Recognition of an archaeal RNA polymerase surface by an antibody

The antibody covered a patch of an archaeal DNA-directed RNA polymerase made of the charged end of one helix, the loop and strand following it, and the partly nonpolar face of another helix. All structures and binding effects described here were computed, and none was measured.

Target sequence: MVKPKVEILEKTKTSINIKITDYKDITLWGALVDKLRDLNAKAIYREENPLLNNLEVFVEVQDGDAVDAIKSCAKALYLDVDNIENQVTKKLK

Starting antibody variable domains: VH: EVQLQQSGPELEKPGASVKISCKASGYTFTDYNMNWVKQSNGKSLEWIGNISSYDGSTSYNQKFKGRATLTVDKSSSTAYMQLKSLTSEDSAVYYCARFLLMPDAKDYWGQGTTLTVSS VL: DIQMTQSPASLSASVGETVTITCRASKNIFEFLAWYQQKQGKSPQLLVYNAKNLAEGVPSRFSGSGSGTQFSLKINSLQPEDFGSYYCQHLFNKPYTFGGGTKLEIK

Modelled complex:
């Protein structure tokens, strides 16, 4: 199965615009954008062409590196999902 | 300068509904989510929920689901929180806020709206 | 839901003293914790984000520490303007719950 590919379209000191191709689950990218917006970053995603499974994501912070904002929010989402998986596994044992 | 200006104090009877506004200025309203917080007795803080000013999607604390309704009006850069079926336990100060987890940025809170529910 | 237990609920101290306020999460929230100061009649104001980082304009006498489930806010050499209420909040996942608060009063 092909993994999603991430390409940097543009980057400044405080922003990044990326293109994601072959994404498997738009809901995960939507959750990332929502988390970024919850935590005071400008974040927008847009489907370029649904037939090609291409997604464009723009993130901008007031200060600092937008990549760090993405990493922090993605970390929280990953760890939250991991916690749920572990709890389900325990209950099935 | 970012400002969140809330509507003024409210006095209501049990069973009524109230709608509190939060007008944003100094930034592009649709770029960020808006959070709502209840402060009871000048002490306890509770997260009510939040709303995307971009597409109107909401998340609620289960305690408030079904009684609180969050909406936005993009054209006026205003977020709203409606509470229905009021009780005296809804007497509180309500805040709109933008939270922070990012480096060297600032959070923003409205000035608060006092709601008094008395029989 | 993740519960945040904050202690003490109230604390009396003199100017110049050093105090510590603690916050415990019922589940691992890693570093996703904020501290707020609230003065009487005012909105909360951010002091610390991401457990350890001072917000803009916050004096260096404030420091945050901890990760996982145990967190502390330390205030060195208390000043008159430091008296008020303090709250922790986790920002790991929804709902974004707060600690019960600590009222810091002048002795």
């Amino acid at each position: 199965m092909v993994k999603p590919k991430v390409e940097i379209l543009e980057k400044t000191k405080t922003s990044i615009n990326i293109k994601i191709t072959d994404y498997k689950d738009i809901t995960l990218w939507g959750a990332l954008v929502d988390k970024l917006r919850d935590l005071n970053a400008k974040a927008i995603y847009r489907e370029e062409n649904p037939l090609l499974n291409n997604l464009e994501v723009f993130v901008e912070v007031q200060d600092g590196d937008a990549v760090d904002a993405i990493k922090s929010c993605a970390k929280a989402l990953y760890l939250d999902v991991d916690n749920i998986e572990n709890q389900v596994t325990k209950k099935l044992k | 300068e970012v400002q969140l200006q809330q509507s003024g104090p409210e006095l209501e009877k049990p069973g009524a509904s109230v709608k509190i506004s939060c007008k944003a200025s100094g930034y592009t309203f649709t770029d960020y989510n808006m959070n709502w917080v209840k402060q009871s007795n000048g002490k306890s803080l509770e997260w009510i929920g939040n709303i995307s000013s971009y597409d109107g999607s909401t998340s609620y604390n289960q305690k408030f689901k079904g009684r609180a309704t969050l909406t936005v009006d993009k054209s006026s850069s205003t977020a709203y929180m409606q509470l229905k079926s009021l009780t005296s336990e809804d007497s509180a100060v309500y805040y709109c806020a933008r939270f922070l987890l990012m480096p060297d940025a600032k959070d923003y809170w409205g000035q608060g709206t006092t709601l008094t529910v008395s029989s | 839901d993740i519960q945040m237990t904050q202690s003490p609920a109230s604390l009396s101290a003199s100017v110049g003293e050093t105090v510590t306020i603690t916050c415990r999460a019922s589940k691992n929230i890693f570093e996703f914790l904020a501290w707020y100061q609230q003065k009487q009649g005012k909105s909360p104001q951010l002091l610390v984000y991401n457990a350890k980082n001072l917000a803009e304009g916050v004096p260096s006498r404030f420091s945050g520490s901890g990760s996982g489930t145990q967190f502390s806010l330390k205030i060195n050499s208390l000043q008159p303007e430091d008296f008020g209420s303090y709250y922790c909040q986790h920002l790991f996942n929804k709902p974004y719950t707060f600690g019960g608060g600590t009222k810091l009063e002048i002795k």

Antibody residues are marked HC (heavy chain) or LC (light chain) and numbered sequentially along each chain. Unmarked residues belong to the target. Each trial was made from, and compared with, the best design so far.

The first trial put proline in place of HC Asp31, asparagine in place of HC Leu101, tyrosine in place of LC Phe30 and phenylalanine in place of LC Leu91. The variant was far less likely to bind, by the model. It had no reliable pose, so its contacts were unknown. Proline could not have kept the salt bridge from HC Asp31, in CDR-H1, to Lys42, although any of the mutations might have contributed.

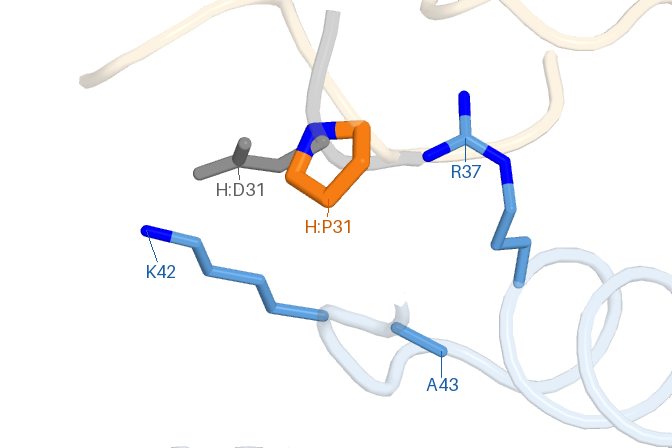
Proline in place of HC Asp31 near Arg37 and Lys42, overlaid on the earlier pose, with the old side chain gray, the new orange and the target blue. Only one of the repeated predictions is pictured each time, with dashes for its possible hydrogen bonds; the text follows the consensus of the predictions, so the two can differ.

Glutamate in place of HC Tyr32, threonine in place of HC Asn50, alanine in place of LC Lys27 and isoleucine in place of LC Leu91 were together predicted to be very harmful. No dependable complex emerged. HC Tyr32 had rested against Asn40, Ala41 and Lys42, and HC Asn50, in CDR-H2, had hydrogen-bonded to Asp38; disturbing either could have mattered.

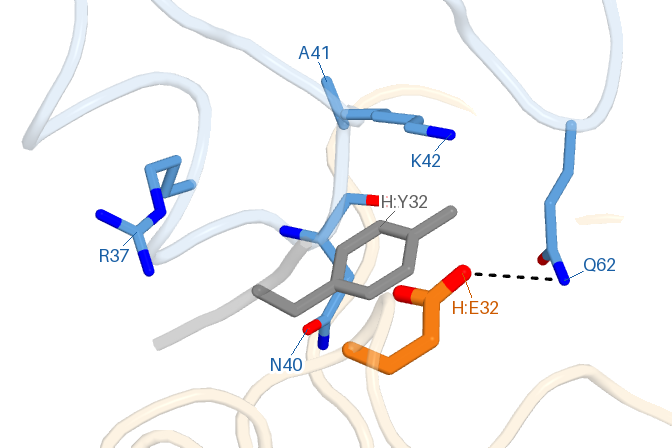
Glutamate in place of HC Tyr32, beside Asn40, Ala41 and Lys42.

Next came valine in place of HC Thr30, threonine in place of HC Asp104, and phenylalanine in place of both HC Tyr32 and HC Tyr108. The set was predicted to be harmless but no improvement, and was not kept. HC Val30 retained the backbone hydrogen bond to Arg37, and HC Phe32 preserved the ring's packing. Removing the negative charge of HC Asp104 from beside Asp63 brought no evident gain.

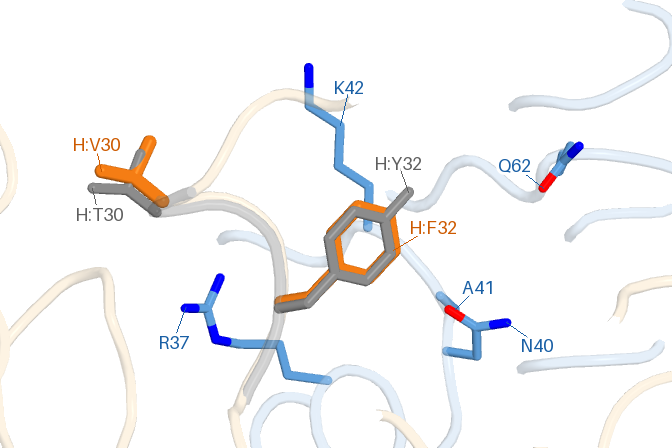
Phenylalanine in place of HC Tyr32 and valine in place of HC Thr30, near Arg37 and Asn40.

With proline in place of HC Leu101 and arginine in place of LC Tyr96, binding was much less likely, by the model. The pose became uncertain. The leucine, in CDR-H3, had lain against Leu39, while the tyrosine, in CDR-L3, had hydrogen-bonded to Lys35 and Asp38. Arginine might have paired with Asp38 but would also have approached the positive Lys35.

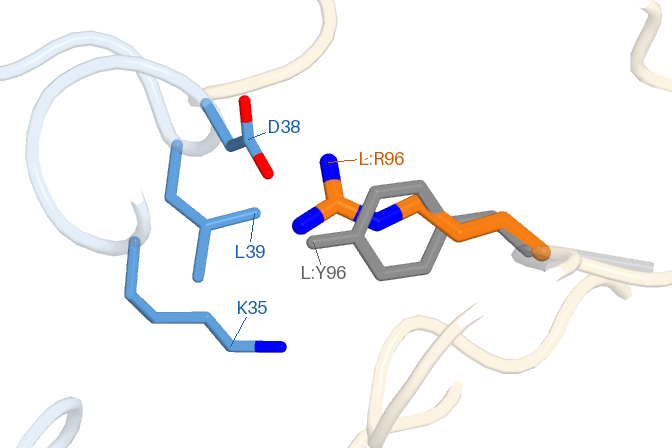
Arginine in place of LC Tyr96 near Lys35 and Asp38, overlaid on the earlier pose.

Another trial combined glutamate in place of HC Asp31, aspartate in place of HC Tyr32, arginine in place of HC Asn50 and threonine in place of LC Asn28. It was predicted to be strongly harmful. The antibody could not be placed reliably. Again an acid had replaced the packed ring of HC Tyr32, and the bulky arginine may have crowded Asp38.

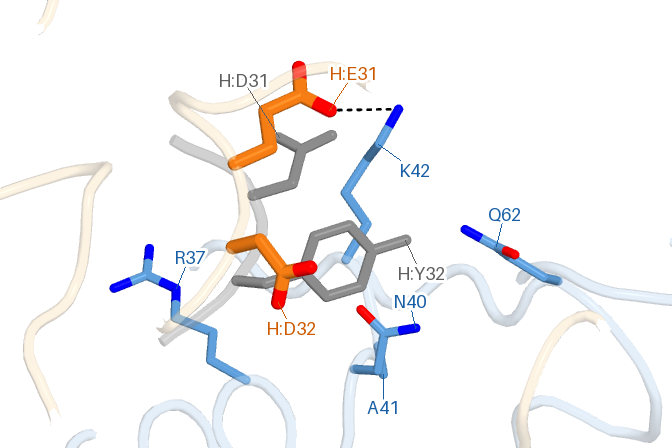
Glutamate in place of HC Asp31 and aspartate in place of HC Tyr32, near Asn40 and Lys42.

Glycine in place of both HC Asn33 and HC Leu101 made the antibody far less likely to bind, by the model. Its position was left unresolved. HC Asn33 had hydrogen-bonded to Asp34, Arg37 and Asp38, and glycine offered neither an amide side chain for that network nor a nonpolar one for Leu39.

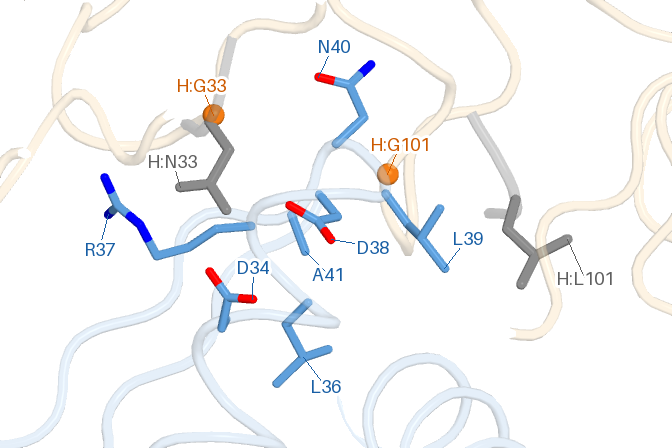
Glycine in place of HC Asn33 and HC Leu101 near Asp34, Arg37, Asp38 and Leu39, overlaid on the earlier pose.

Tyrosine in place of both HC Leu100 and HC Leu101 was predicted to be neutral and was not retained. HC Tyr101 still covered Leu39 and HC Tyr100 gained packing against Asn40, while LC Phe32 lost contact with Lys75. This part of CDR-H3 apparently had room for rings.

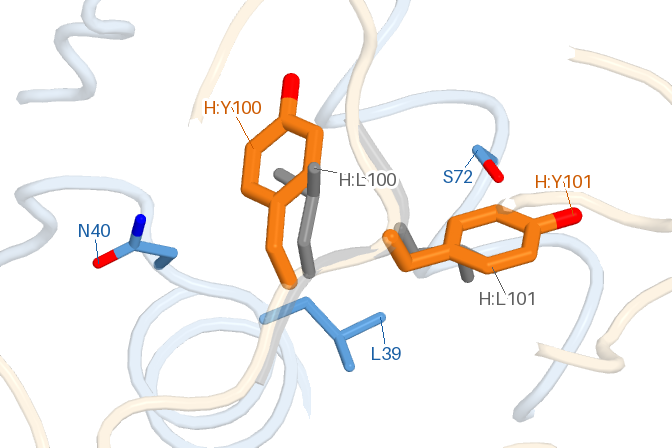
Tyrosine in place of HC Leu100 and HC Leu101, beside Leu39 and Asn40.

For valine in place of HC Asn33 with leucine in place of LC Phe92, the predicted effect was severely harmful. No trustworthy pose remained. Valine could not form the amide's hydrogen bonds, and leucine may have covered Ala76, Leu79 and Asp80 less well than the CDR-L3 ring had.

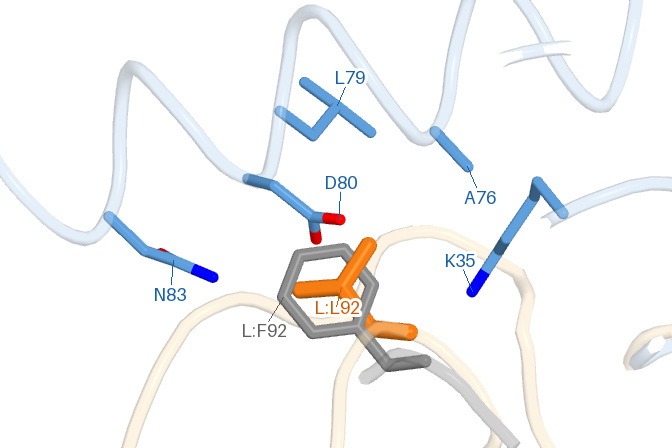
Leucine in place of LC Phe92, near Ala76, Leu79 and Asp80.

Leucine in place of HC Thr30, tyrosine in place of both HC Leu101 and HC Asp104, and histidine in place of LC Tyr96 left binding far less likely, by the model. The complex was poorly defined. Since HC Tyr101 had been tolerated earlier, suspicion fell on the others, including a histidine perhaps too short to reach Asp38.

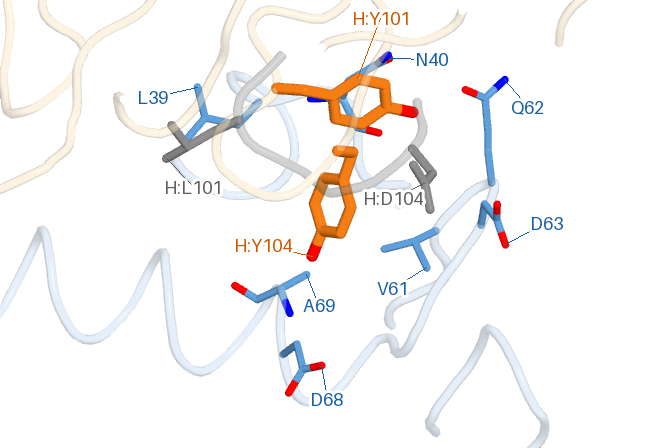
Tyrosine in place of HC Asp104 and HC Leu101 near Leu39 and Asp63, overlaid on the earlier pose.

Arginine in place of HC Asp31, paired with phenylalanine in place of LC Tyr96, was predicted to be very harmful. No firm pose showed why, but one mutation reversed the charge facing Lys42 and the other removed a hydroxyl able to bond with Lys35 and Asp38.

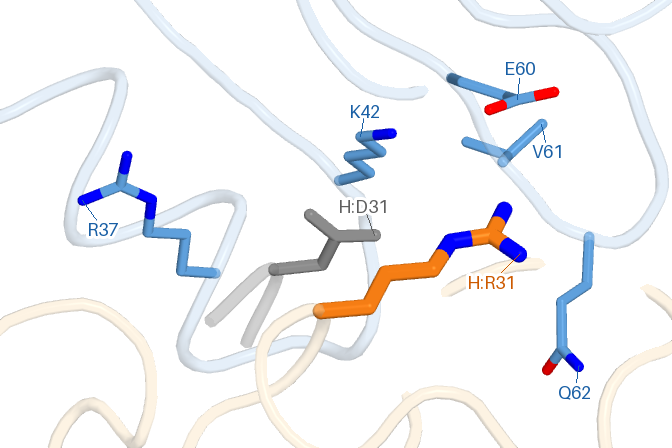
Arginine in place of HC Asp31, near Arg37 and Lys42.

With leucine in place of LC Phe30 and phenylalanine in place of LC Leu91, the antibody was more likely to bind, by the model, and became the best design so far. In CDR-L1, LC Leu30 touched Lys75 and Ala76 as well as Leu79, while LC Phe91 kept its predecessor's contacts with Lys35 and Leu39. LC Phe32 moved from Lys75 onto Lys35, Leu39 and Ser72. The broader packing seemingly outweighed the losses, which included the salt bridge from LC Glu31 to Lys75.

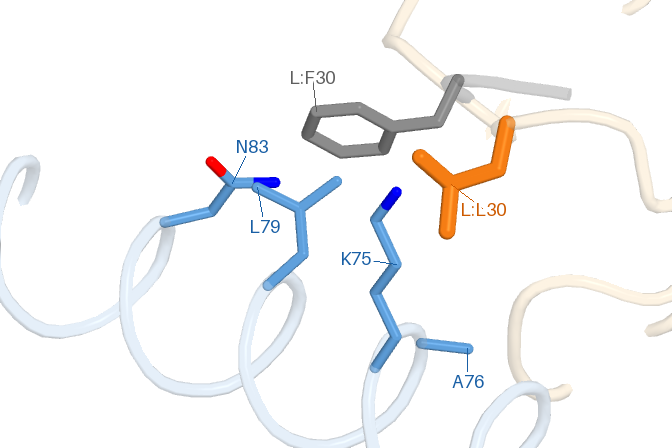
Leucine in place of LC Phe30, beside Lys75, Ala76 and Leu79.

The next variant carried lysine in place of HC Thr30, serine in place of HC Asp31, aspartate in place of HC Asn50 and proline in place of LC Tyr96. These mutations were predicted to be highly harmful. With the pose in doubt, possible causes included the missing partner for Lys42, a like charge beside Asp38 and the loss of the tyrosine there.

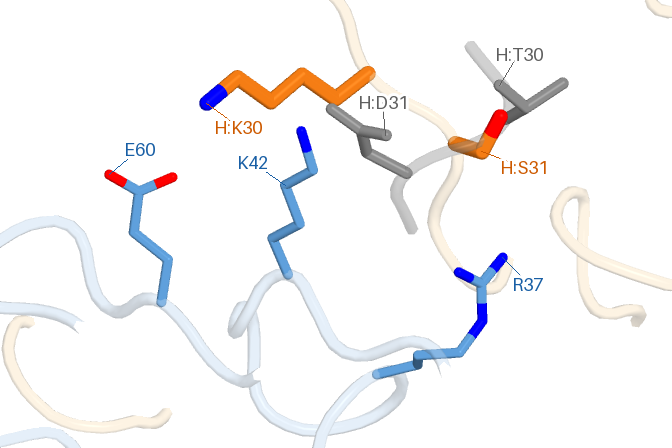
Serine in place of HC Asp31 and lysine in place of HC Thr30 near Arg37 and Lys42, overlaid on the earlier pose.

Phenylalanine in place of HC Met102 and lysine in place of HC Pro103 were predicted to be helpful, and both were carried forward. The methionine, in CDR-H3, had packed only against Ala69, whereas the ring also reached Leu36, Leu39, Ala41 and Cys73. The lysine merely grazed Asp63, so better filling of this nonpolar pocket was the likelier explanation.

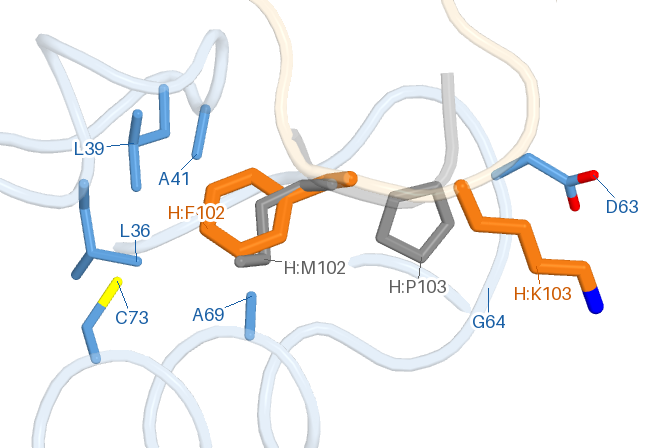
Phenylalanine in place of HC Met102 and lysine in place of HC Pro103, near Leu39, Asp63, Ala69 and Cys73.

Glutamine in place of HC Tyr54 and tryptophan in place of HC Phe102 made binding less likely, by the model, and were discarded. The glutamine, like the tyrosine, only brushed the target. The tryptophan lay against Asp68, Ala69 and Ser72, giving up Leu36, Leu39, Ala41 and Cys73, which suggested it was too large for the pocket.

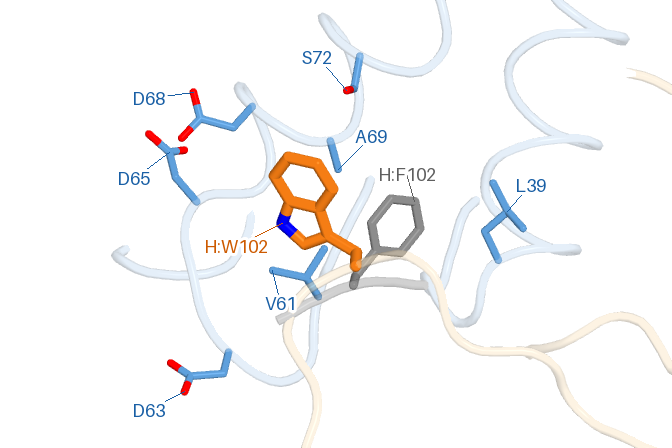
Tryptophan in place of HC Phe102, near Leu39, Asp68, Ala69 and Ser72.

Tyrosine in place of HC Asp104 together with glycine in place of LC Tyr96 was predicted to be very harmful. The model settled on no dependable arrangement. Glycine stripped away the side chain that had met Asp38, though added bulk near Asp63 could also have been responsible.

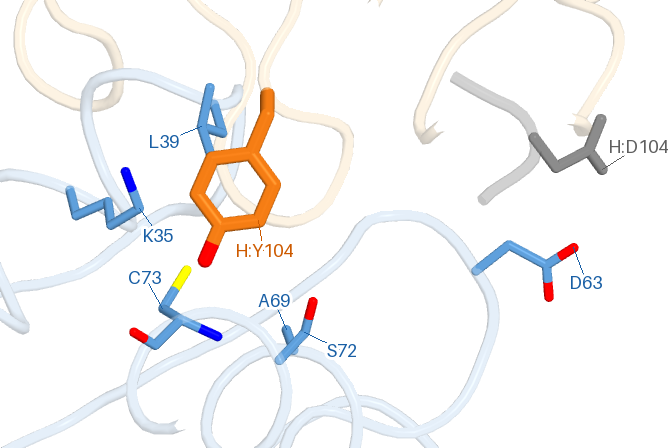
Tyrosine in place of HC Asp104 near Asp63 and Ala69, overlaid on the earlier pose.

A further trial introduced asparagine in place of HC Ser52, glutamine in place of HC Leu100, glycine in place of HC Lys103 and leucine in place of LC Phe91. The variant was more likely to bind, by the model, and became the best design so far. HC Asn52 kept a hydrogen bond to Arg37, and HC Gln100 added one to Asn40. The backbone of HC Leu101 and HC Phe102 now bonded to that of Leu39, perhaps aided by the flexible glycine. The backbone bonds from LC Phe91 to Lys35 and from HC Lys106 to Asn40 were lost. No mutation could be credited alone.

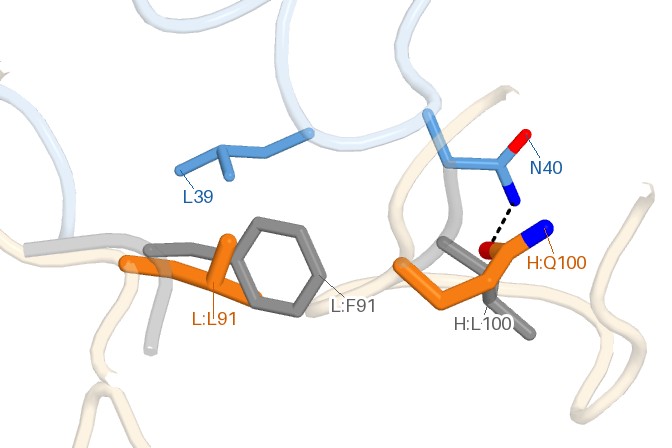
Glutamine in place of HC Leu100 and leucine in place of LC Phe91, beside Leu39 and Asn40.

Isoleucine in place of HC Leu101 with aspartate in place of LC Leu30 was predicted to make little difference, and was not adopted. Isoleucine maintained the contacts with Leu39. Aspartate exchanged packing against Lys75, Ala76 and Leu79 for a salt bridge to Lys75, apparently an even trade.

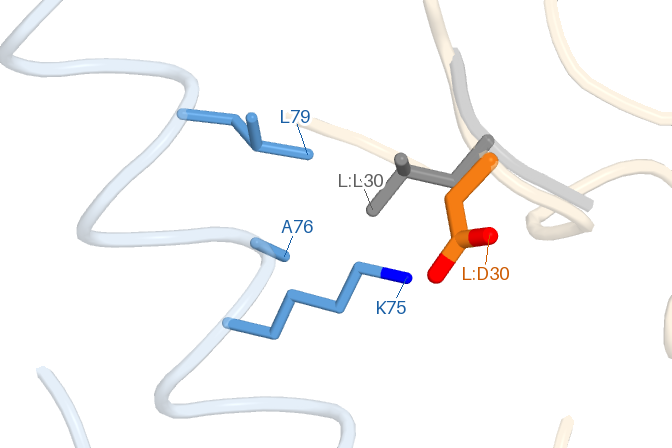
Aspartate in place of LC Leu30, beside Lys75, Ala76 and Leu79.

The best design overall differed from the start by HC Asn52, HC Gln100, HC Phe102, HC Gly103 and LC Leu30. It had a confidently modelled interface and was far more likely to bind than the starting antibody, by the model.

Final sequence: VH: EVQLQQSGPELEKPGASVKISCKASGYTFTDYNMNWVKQSNGKSLEWIGNINSYDGSTSYNQKFKGRATLTVDKSSSTAYMQLKSLTSEDSAVYYCARFQLFGDAKDYWGQGTTLTVSS VL: DIQMTQSPASLSASVGETVTITCRASKNILEFLAWYQQKQGKSPQLLVYNAKNLAEGVPSRFSGSGSGTQFSLKINSLQPEDFGSYYCQHLFNKPYTFGGGTKLEIK

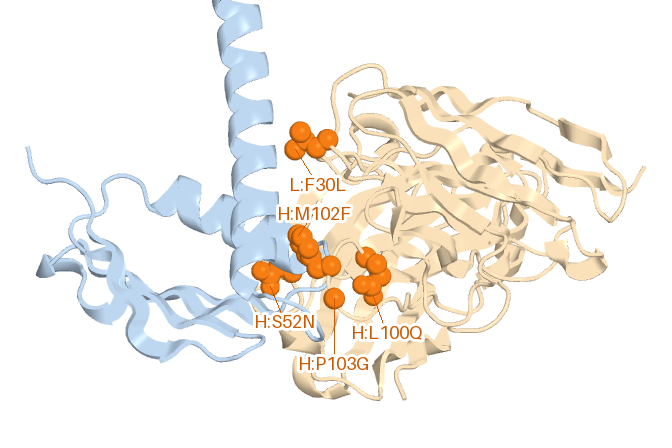
The final complex, with the target pale blue, the antibody pale orange and side chains differing from the start as orange spheres.

The predictions favored preserving the polar network around Asp34, Arg37 and Asp38, with amides at HC Asn33 and HC Asn50 and a hydroxyl-bearing ring at LC Tyr96, along with the acid of HC Asp31 facing Lys42. Every variant that altered one of these fared far worse, although always in company with other mutations. LC Lys94 supplied a positive charge for Asp34 and Asp38 but was never varied.

Around that network, the predictions favored a ring rather than an acid at HC position 32, a hydrogen-bonding glutamine at HC position 100 for Asn40, and a sizeable hydrophobic side chain at HC position 101 for Leu39. The pocket by Ala69 and Cys73 appeared to suit phenylalanine at HC position 102 better than methionine or the bulkier tryptophan. LC Phe92 covered Ala76 and Leu79, while LC position 30 accepted either nonpolar packing or an acid paired with Lys75. The changes to avoid appeared to be those that removed hydrogen-bonding groups from the network, set like charges against Asp38 or Lys42, or overfilled the pocket.